# Designing a minibinder against a Magnetococcaceae 8-oxo-dGTP diphosphatase

The surface this binder covers is a largely hydrophobic stretch of β-sheet, edged by loops, helices and a few charged side chains. It belongs to an 8-oxo-dGTP diphosphatase from Magnetococcaceae. Every structure and binding outcome here is a computer prediction, not a measurement.

Target sequence: MSAGGAGKPLLLVSAALIEDAAGRVLLTQRKPRAHLPLCWEFPGGKVEAGETPEAALMREMREEVGIEIADLKPWRFVSHDYATFHLLMPLFSCRIASGEPQALDVHAVAWFERDQLRALDWPPADEPLLEALLAQ

Starting binder, 67 residues: MEVYISARFRAFLREADRRGDADVVFRLLDKLLRLMARDDDDDDERGLYIDYAQIDENGNATLYFSR

Folding the sequences together gives this model.
Amino acid sequence: MSAGGAGKPLLLVSAALIEDAAGRVLLTQRKPRAHLPLCWEFPGGKVEAGETPEAALMREMREEVGIEIADLKPWRFVSHDYATFHLLMPLFSCRIASGEPQALDVHAVAWFERDQLRALDWPPADEPLLEALLAQ
Amino acid sequence: MEVYISARFRAFLREADRRGDADVVFRLLDKLLRLMARDDDDDDERGLYIDYAQIDENGNATLYFSR
């Protein structure tokens, strides 16, 4: 097996840091039959062909959560090497411009206080983001 | 089109992550998206293979491809 010569597929995902005035964080829960079932994560989804990460994120927020977002600013990224693909996930801080969060294509959506975040089940790739958020 | 990245490029991304160089990563994404958009109209099963990236003194990103 030529481990050093083969390319690895890139998975590009865009995600959002959305906070309310009280400093609570909006998260979505993965579906029971998904990979990493029932984990909580930053809202987002795959960047499709022909999209910017920002456009993909705006689309995913409408489709999965039923909200319009605005004022997207680069915040962090995740680079995580899985066995069969490499995840690259830019994250944007942003605000809700309109709508109320609903679980339209995710298992759940909810606001969490910062002191509740460590108790949630997170995907391993998101652990550095949790630590960065809590250090603020 | 599928995008593939080398071990060298994955090491570059890990180093950028360690240093907290989000701006670098976002600039690379802009370049990558332009390339993906141009190839979207072709029925071409070949992938886009990225070997490594460089950042110049002005912060501009350049992607280097392999066969």

At the start, the binder's first strand pairs with the target backbone at K8 and L10. Its first helix passes target D81, H86 and F77, and its second helix runs from target F77 across P90 and L12 to P53. Each round mutates the best design so far, called the reference, and is compared with it.

## The helices against the sheet

Round 1 changes F to L at position 26, in the second helix, where the ring rests against target P74, P90 and F92. Upon this mutation, the complex is predicted to form less readily. The variant cannot be placed reliably on the target, so its contacts are unknown. Leucine probably covers the prolines and the aromatic ring less well than a broad, flat side chain does. F26 stays.

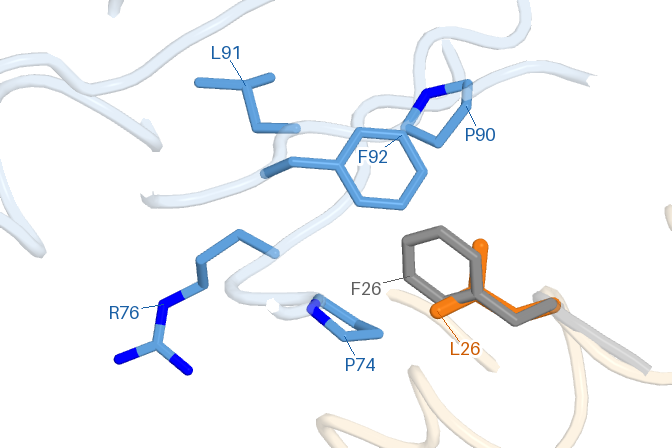
F to L at position 26, with the old side chain in gray, the new one in orange, and target P74, P90, F92 and neighbours in blue. In every panel, a dashed line is a polar contact in that particular model; some don't hold up in repeat predictions, and the text doesn't count them.

Round 2 makes L to E at position 13, a first-helix residue that only grazes target F77, S79, H86 and L88. Introduced into the binder, glutamate gives a predicted affinity that is severely compromised. No dependable binding arrangement emerges. A likely cause is the cost of stripping water from a charge in these mostly nonpolar surroundings, and the mutation is dropped.

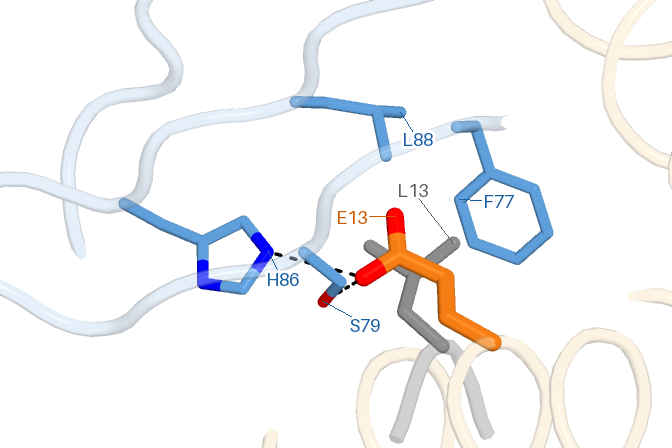
L to E at position 13, beside target F77, S79, H86 and L88.

Round 3 tries L to I at position 13, replacing the same lightly touching leucine. If the binder takes on isoleucine, its engagement with the target is expected to be impaired, though less than with glutamate. The bound structure is again uncertain. Isoleucine matches leucine in size but branches closer to the backbone, so shape or helix preference may matter alongside hydrophobicity. L13 remains.

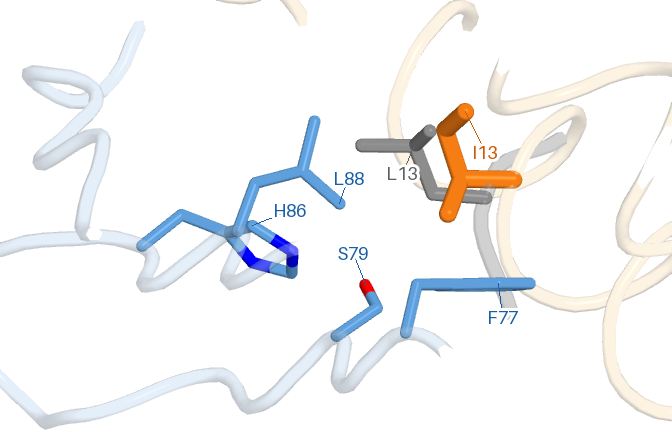
L to I at position 13, beside target F77, S79, H86 and L88.

## A loop and the paired strand

Round 4 changes D to E at position 40, a loop residue in faint contact with target A49. The variant is predicted to bind about on par with the reference. The longer side chain makes a hydrogen bond to the backbone of target G50, but at the rim, where water competes, such a bond may be worth little. The mutation is not kept.

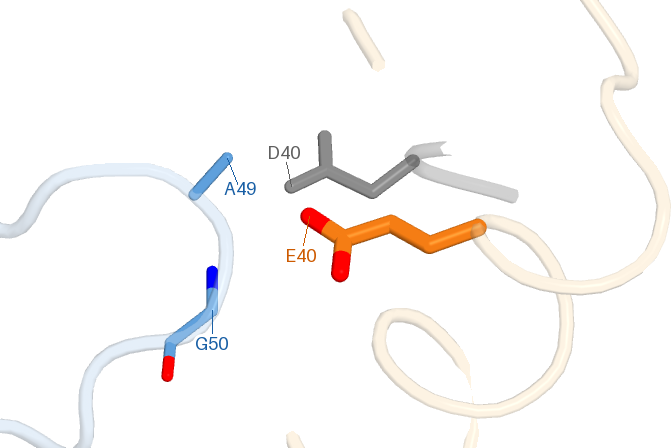
D to E at position 40, near target A49 and G50.

Round 5 makes I to R at position 5, in the first strand. The isoleucine lies against target L10 and H86, and its backbone hydrogen-bonds to that of target K8. What arginine does to modelled binding is weaken it sharply. There is no trustworthy structure to inspect, but a long, charged side chain plausibly suits target L10 poorly and may be repelled by target K8. The reference stands.

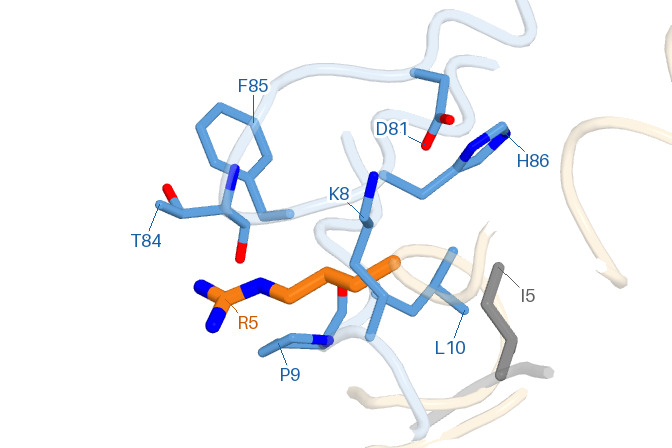
I to R at position 5, overlaid on the reference's pose, with target K8, L10, D81 and H86 among the residues drawn.

Round 6 tries I to K at position 5, again removing the isoleucine next to target L10 and H86. This mutation greatly lowers predicted affinity and leaves the binder's placement unresolved. Both positive side chains fare alike, which suggests that the site needs nonpolar packing. The starting design is still the reference.

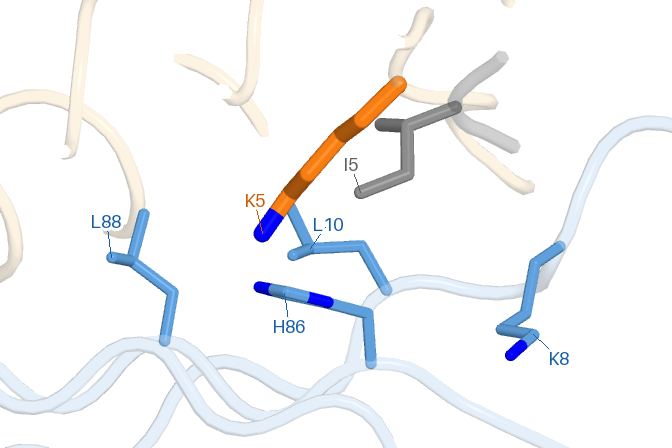
I to K at position 5, overlaid on the reference's pose, with target K8, L10, H86 and L88.

## Around target F77 and along the sheet

Round 7 changes A to Q at position 22, in the second helix, where alanine just reaches target W75 and F77. With this mutation, the complex is predicted to form about as readily. Glutamine only brushes target W75 and R76, so there seems to be room here that a flexible polar side chain does not use well. It is not carried forward.

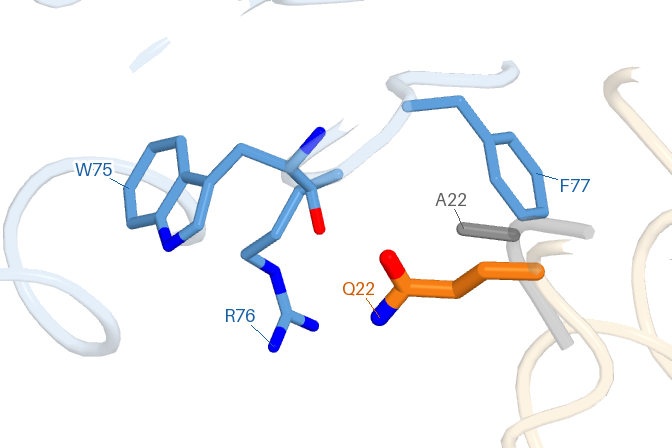
A to Q at position 22, facing target W75, R76 and F77.

Round 8 makes A to F at position 22, replacing the same alanine near target W75 and F77. Placed in the binder, phenylalanine gives an improved computed affinity. The ring settles against target R76 and F77, and binder L13 now packs against target S79. A flat aromatic face probably suits both the arginine and the neighbouring ring. This variant becomes the reference.

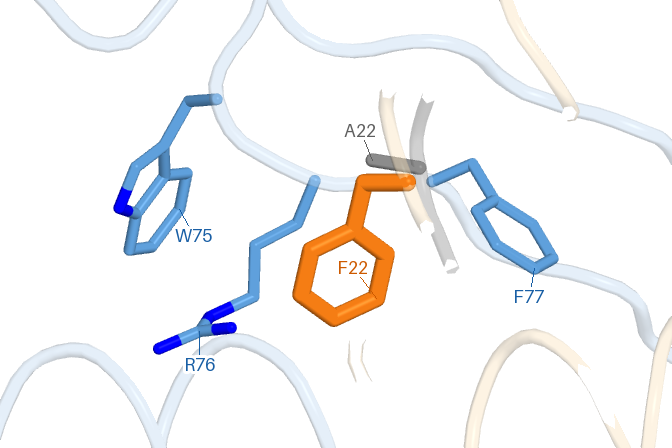
A to F at position 22, facing target W75, R76 and F77.

Round 9 combines Y to D at position 4, R to N at position 10 and L to I at position 32. Binder Y4 lies along target G7, K8 and P9. Binder R10 forms a salt bridge with target D81, touches target H86 and sits near the like charge of target K8, while binder L32 skims target L10. If the binder takes on all three, its engagement is expected to be impaired.

The binder shifts. Its D4 hardly meets target A6 and K8, its N10 hydrogen-bonds to target S79, and its I32 contacts target L88. Binder R14 gains a hydrogen bond to the target S79 backbone, and binder D17 a salt bridge with target R76. However, the backbone pairing with target K8 and L10 is lost, as is the packing of binder I5 on target L10. These losses may outweigh the gains, though no single mutation can be blamed. None is kept.

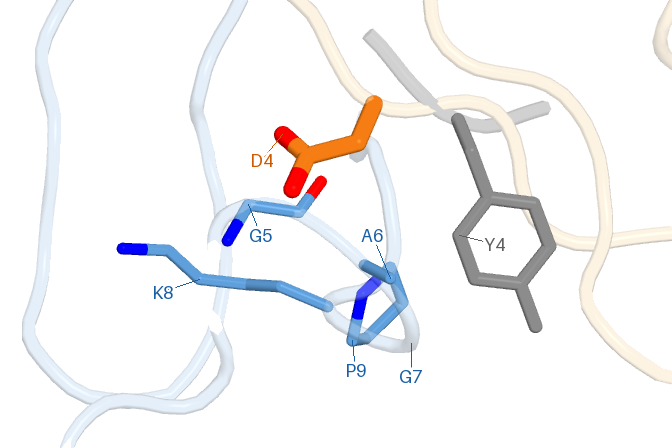
Y to D at position 4, alongside target G5 through P9.

Round 10 pairs D to Y at position 17 with M to I at position 36. Binder D17, in the first helix, sits against target F77, while M36, in the second, has no lasting target contact. The variant is predicted to bind more strongly than the reference and replaces it. Tyrosine keeps the contact with target F77 and extends to target P128, touching the proline and hydrogen-bonding to its backbone. Binder I36 makes no steady contact either. The tyrosine is thus the likelier contributor, but the round does not separate the two.

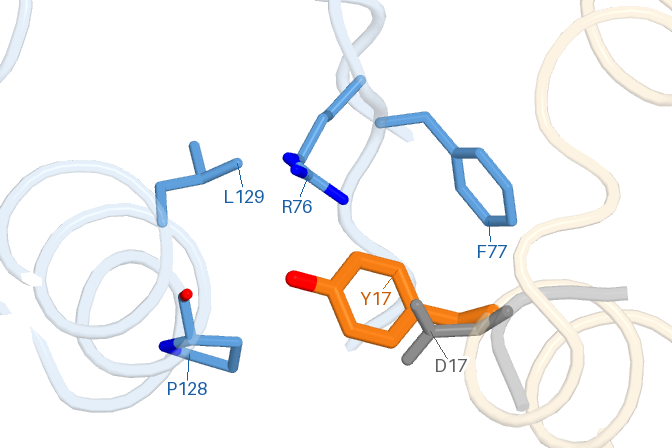
D to Y at position 17, with target R76, F77, P128 and L129.

Round 11 makes F to A at position 22, taking away the ring that lies on target R76 and F77. The predicted effect on binding is to weaken it greatly. Alanine still touches target F77 but no longer R76. Together with rounds 7 and 8, this suggests that broad aromatic coverage matters here even with binder Y17 present. F22 is retained.

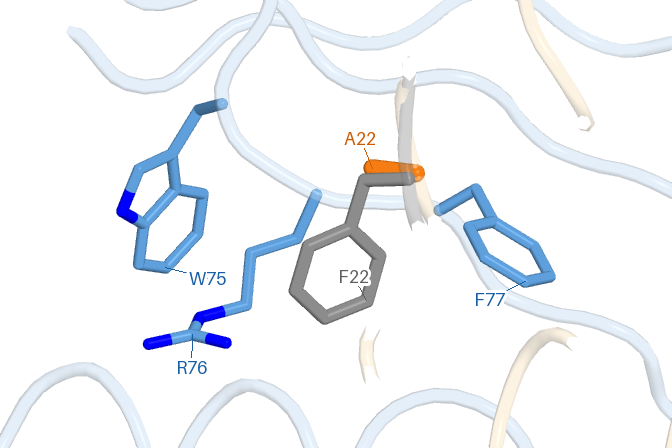
F to A at position 22, facing target W75, R76 and F77.

## The first helix and the strand before it

Round 12 combines L to M at position 13 and Y to I at position 17. In the reference, the leucine contacts target S79 and L88, and the tyrosine spans target F77 and P128. The pair sharply reduces computed affinity and is discarded. Methionine keeps only target L88, and isoleucine meets target F77 and S79 without reaching P128. The binder also moves: its F26 trades target R76 and P90 for F77, and its L32 replaces its V3 against target L10. Losing the tyrosine's reach could explain this, but methionine may contribute.

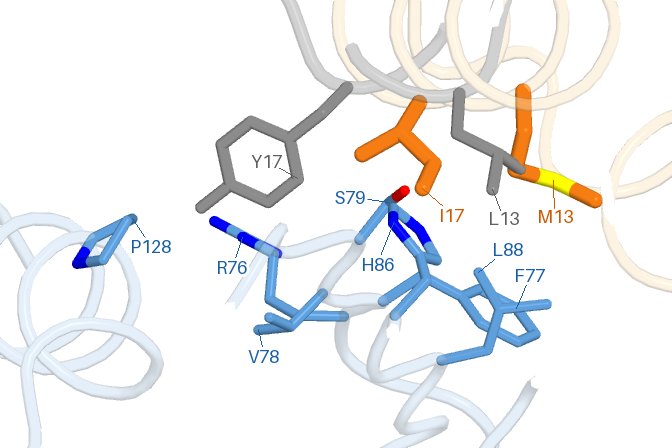
L to M at position 13 and Y to I at position 17, with target residues including F77, S79, L88 and P128.

Round 13 changes R to Y at position 14, a first-helix residue with no persistent target contact. Upon this change, the complex is predicted to form far less readily, and no reliable bound structure results. The contacts do not explain why. Arginine may support the helix or complement the charge of nearby target D81, though both ideas are speculative. R14 stays.

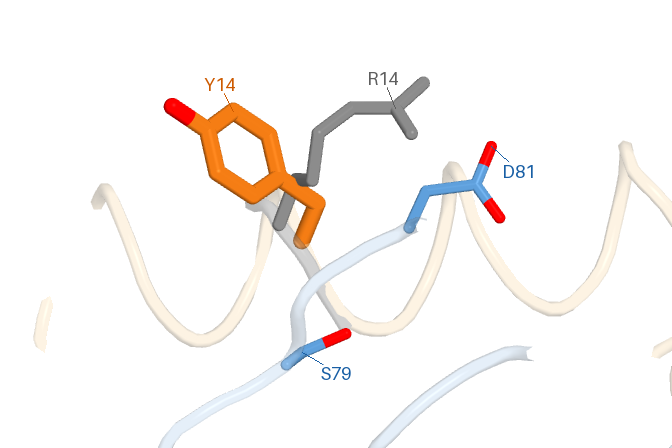
R to Y at position 14, near target S79 and D81.

Round 14 makes I to V at position 5, where isoleucine touches target L10 and H86 and pairs through its backbone with target K8. Introduced here, valine gives an improved predicted affinity, and the variant becomes the reference. The contacts are unchanged and so offer no clear explanation. Valine stays nonpolar and β-branched, unlike arginine and lysine, and its smaller size may let the strand seat more comfortably.

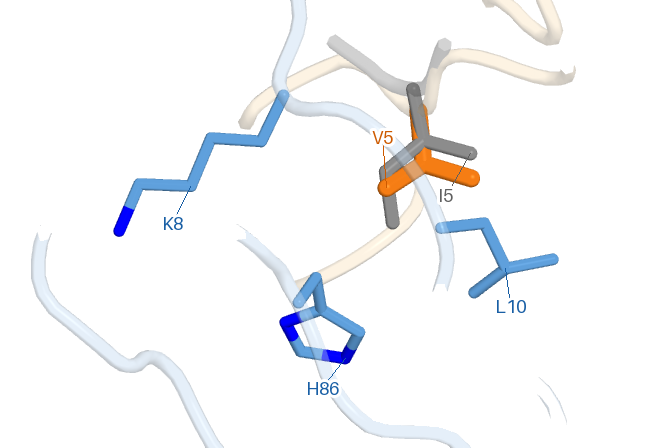
I to V at position 5, with target K8, L10 and H86.

Round 15 pairs L to Y at position 13 with A to I at position 16. The leucine now nestles among target F77, S79 and L88, and the alanine lightly touches target F77. If the binder takes on both, its engagement is expected to be badly impaired. Its position on the target becomes uncertain. The added bulk may crowd the helix off the sheet, with either or both mutations responsible. Neither is kept.

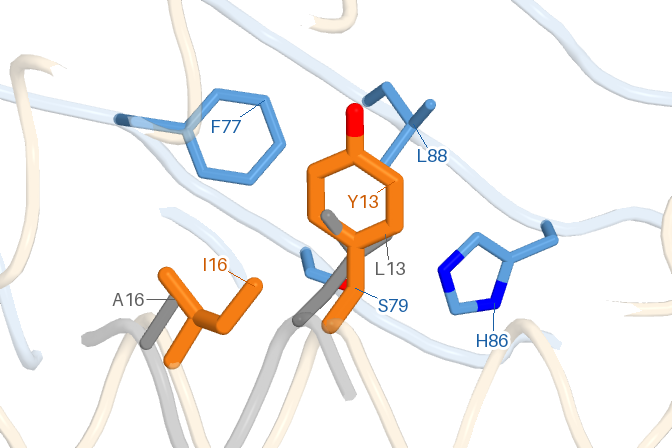
L to Y at position 13 and A to I at position 16, with target F77, S79, H86 and L88.

## The second helix near target L12 and P53

Round 16 combines L to M at position 33, R to P at position 34 and F to Y at position 65. Binder L33 rests on target L12 and P53, whereas its neighbour R34 and the third-strand F65 have no consistent target contact. The variant is predicted to bind more strongly than the reference, and all three mutations are carried forward.

Methionine touches the same target residues, binder P34 and Y65 make no steady contact, and binder Y17 loses its hydrogen bond to target P128. These contacts do not account for the gain. Methionine may fit more flexibly, or proline, which tends to interrupt helices, may reshape this segment, but no mutation is isolated.

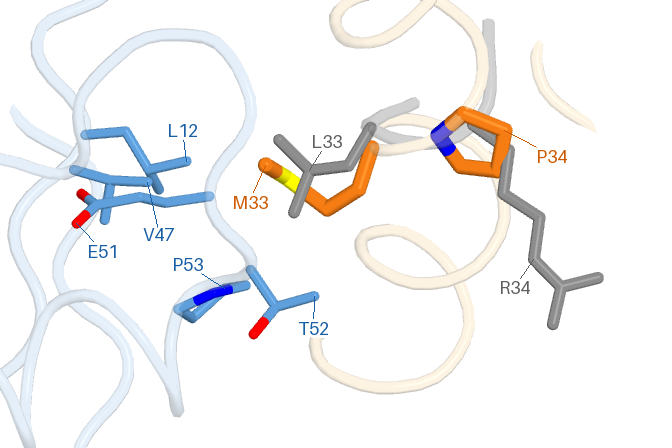
L to M at position 33 and R to P at position 34, with target L12, P53 and neighbours.

## The whole interface

The round 16 variant is the best design overall, with far better predicted binding than the start. It differs from the starting binder in carrying V5, Y17, F22, M33, P34, I36 and Y65.

Final sequence: MEVYVSARFRAFLREAYRRGDFDVVFRLLDKLMPLIARDDDDDDERGLYIDYAQIDENGNATLYYSR

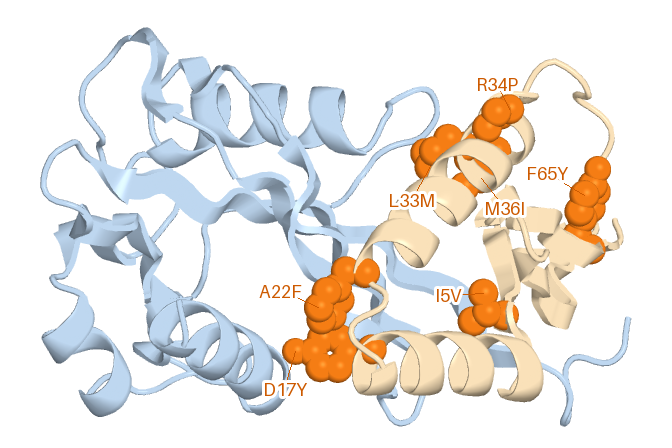
The final complex, with the target in pale blue, the binder in pale orange and the side chains that differ from the start as orange spheres.

The predictions favor a binder that pairs a strand with target K8 and L10 and covers the adjoining sheet with nonpolar side chains. Binder positions 3 to 5 supply the strand. Position 5 does best with a compact hydrophobic residue, valine ahead of isoleucine, and very poorly with positive charge. Binder Y4 and R10, the latter salt-bridged to target D81, seem worth preserving, although they are only changed as part of a group.

Aromatic rings are favored around target F77: binder F22 against target R76 and F77, binder F26 against target P74, P90 and F92, and, on less direct evidence, binder Y17 reaching target P128. Binder V25, L29 and M33 continue the hydrophobic face toward target L12 and P53.

In the binder's first helix, the predictions favor keeping L13 and R14. They argue against glutamate or isoleucine at position 13, enlarging positions 13 and 16 together, and tyrosine at position 14, so even residues with little visible contact deserve caution. The polar replacements at binder positions 22 and 40 bring no clear predicted benefit, even when one adds a hydrogen bond.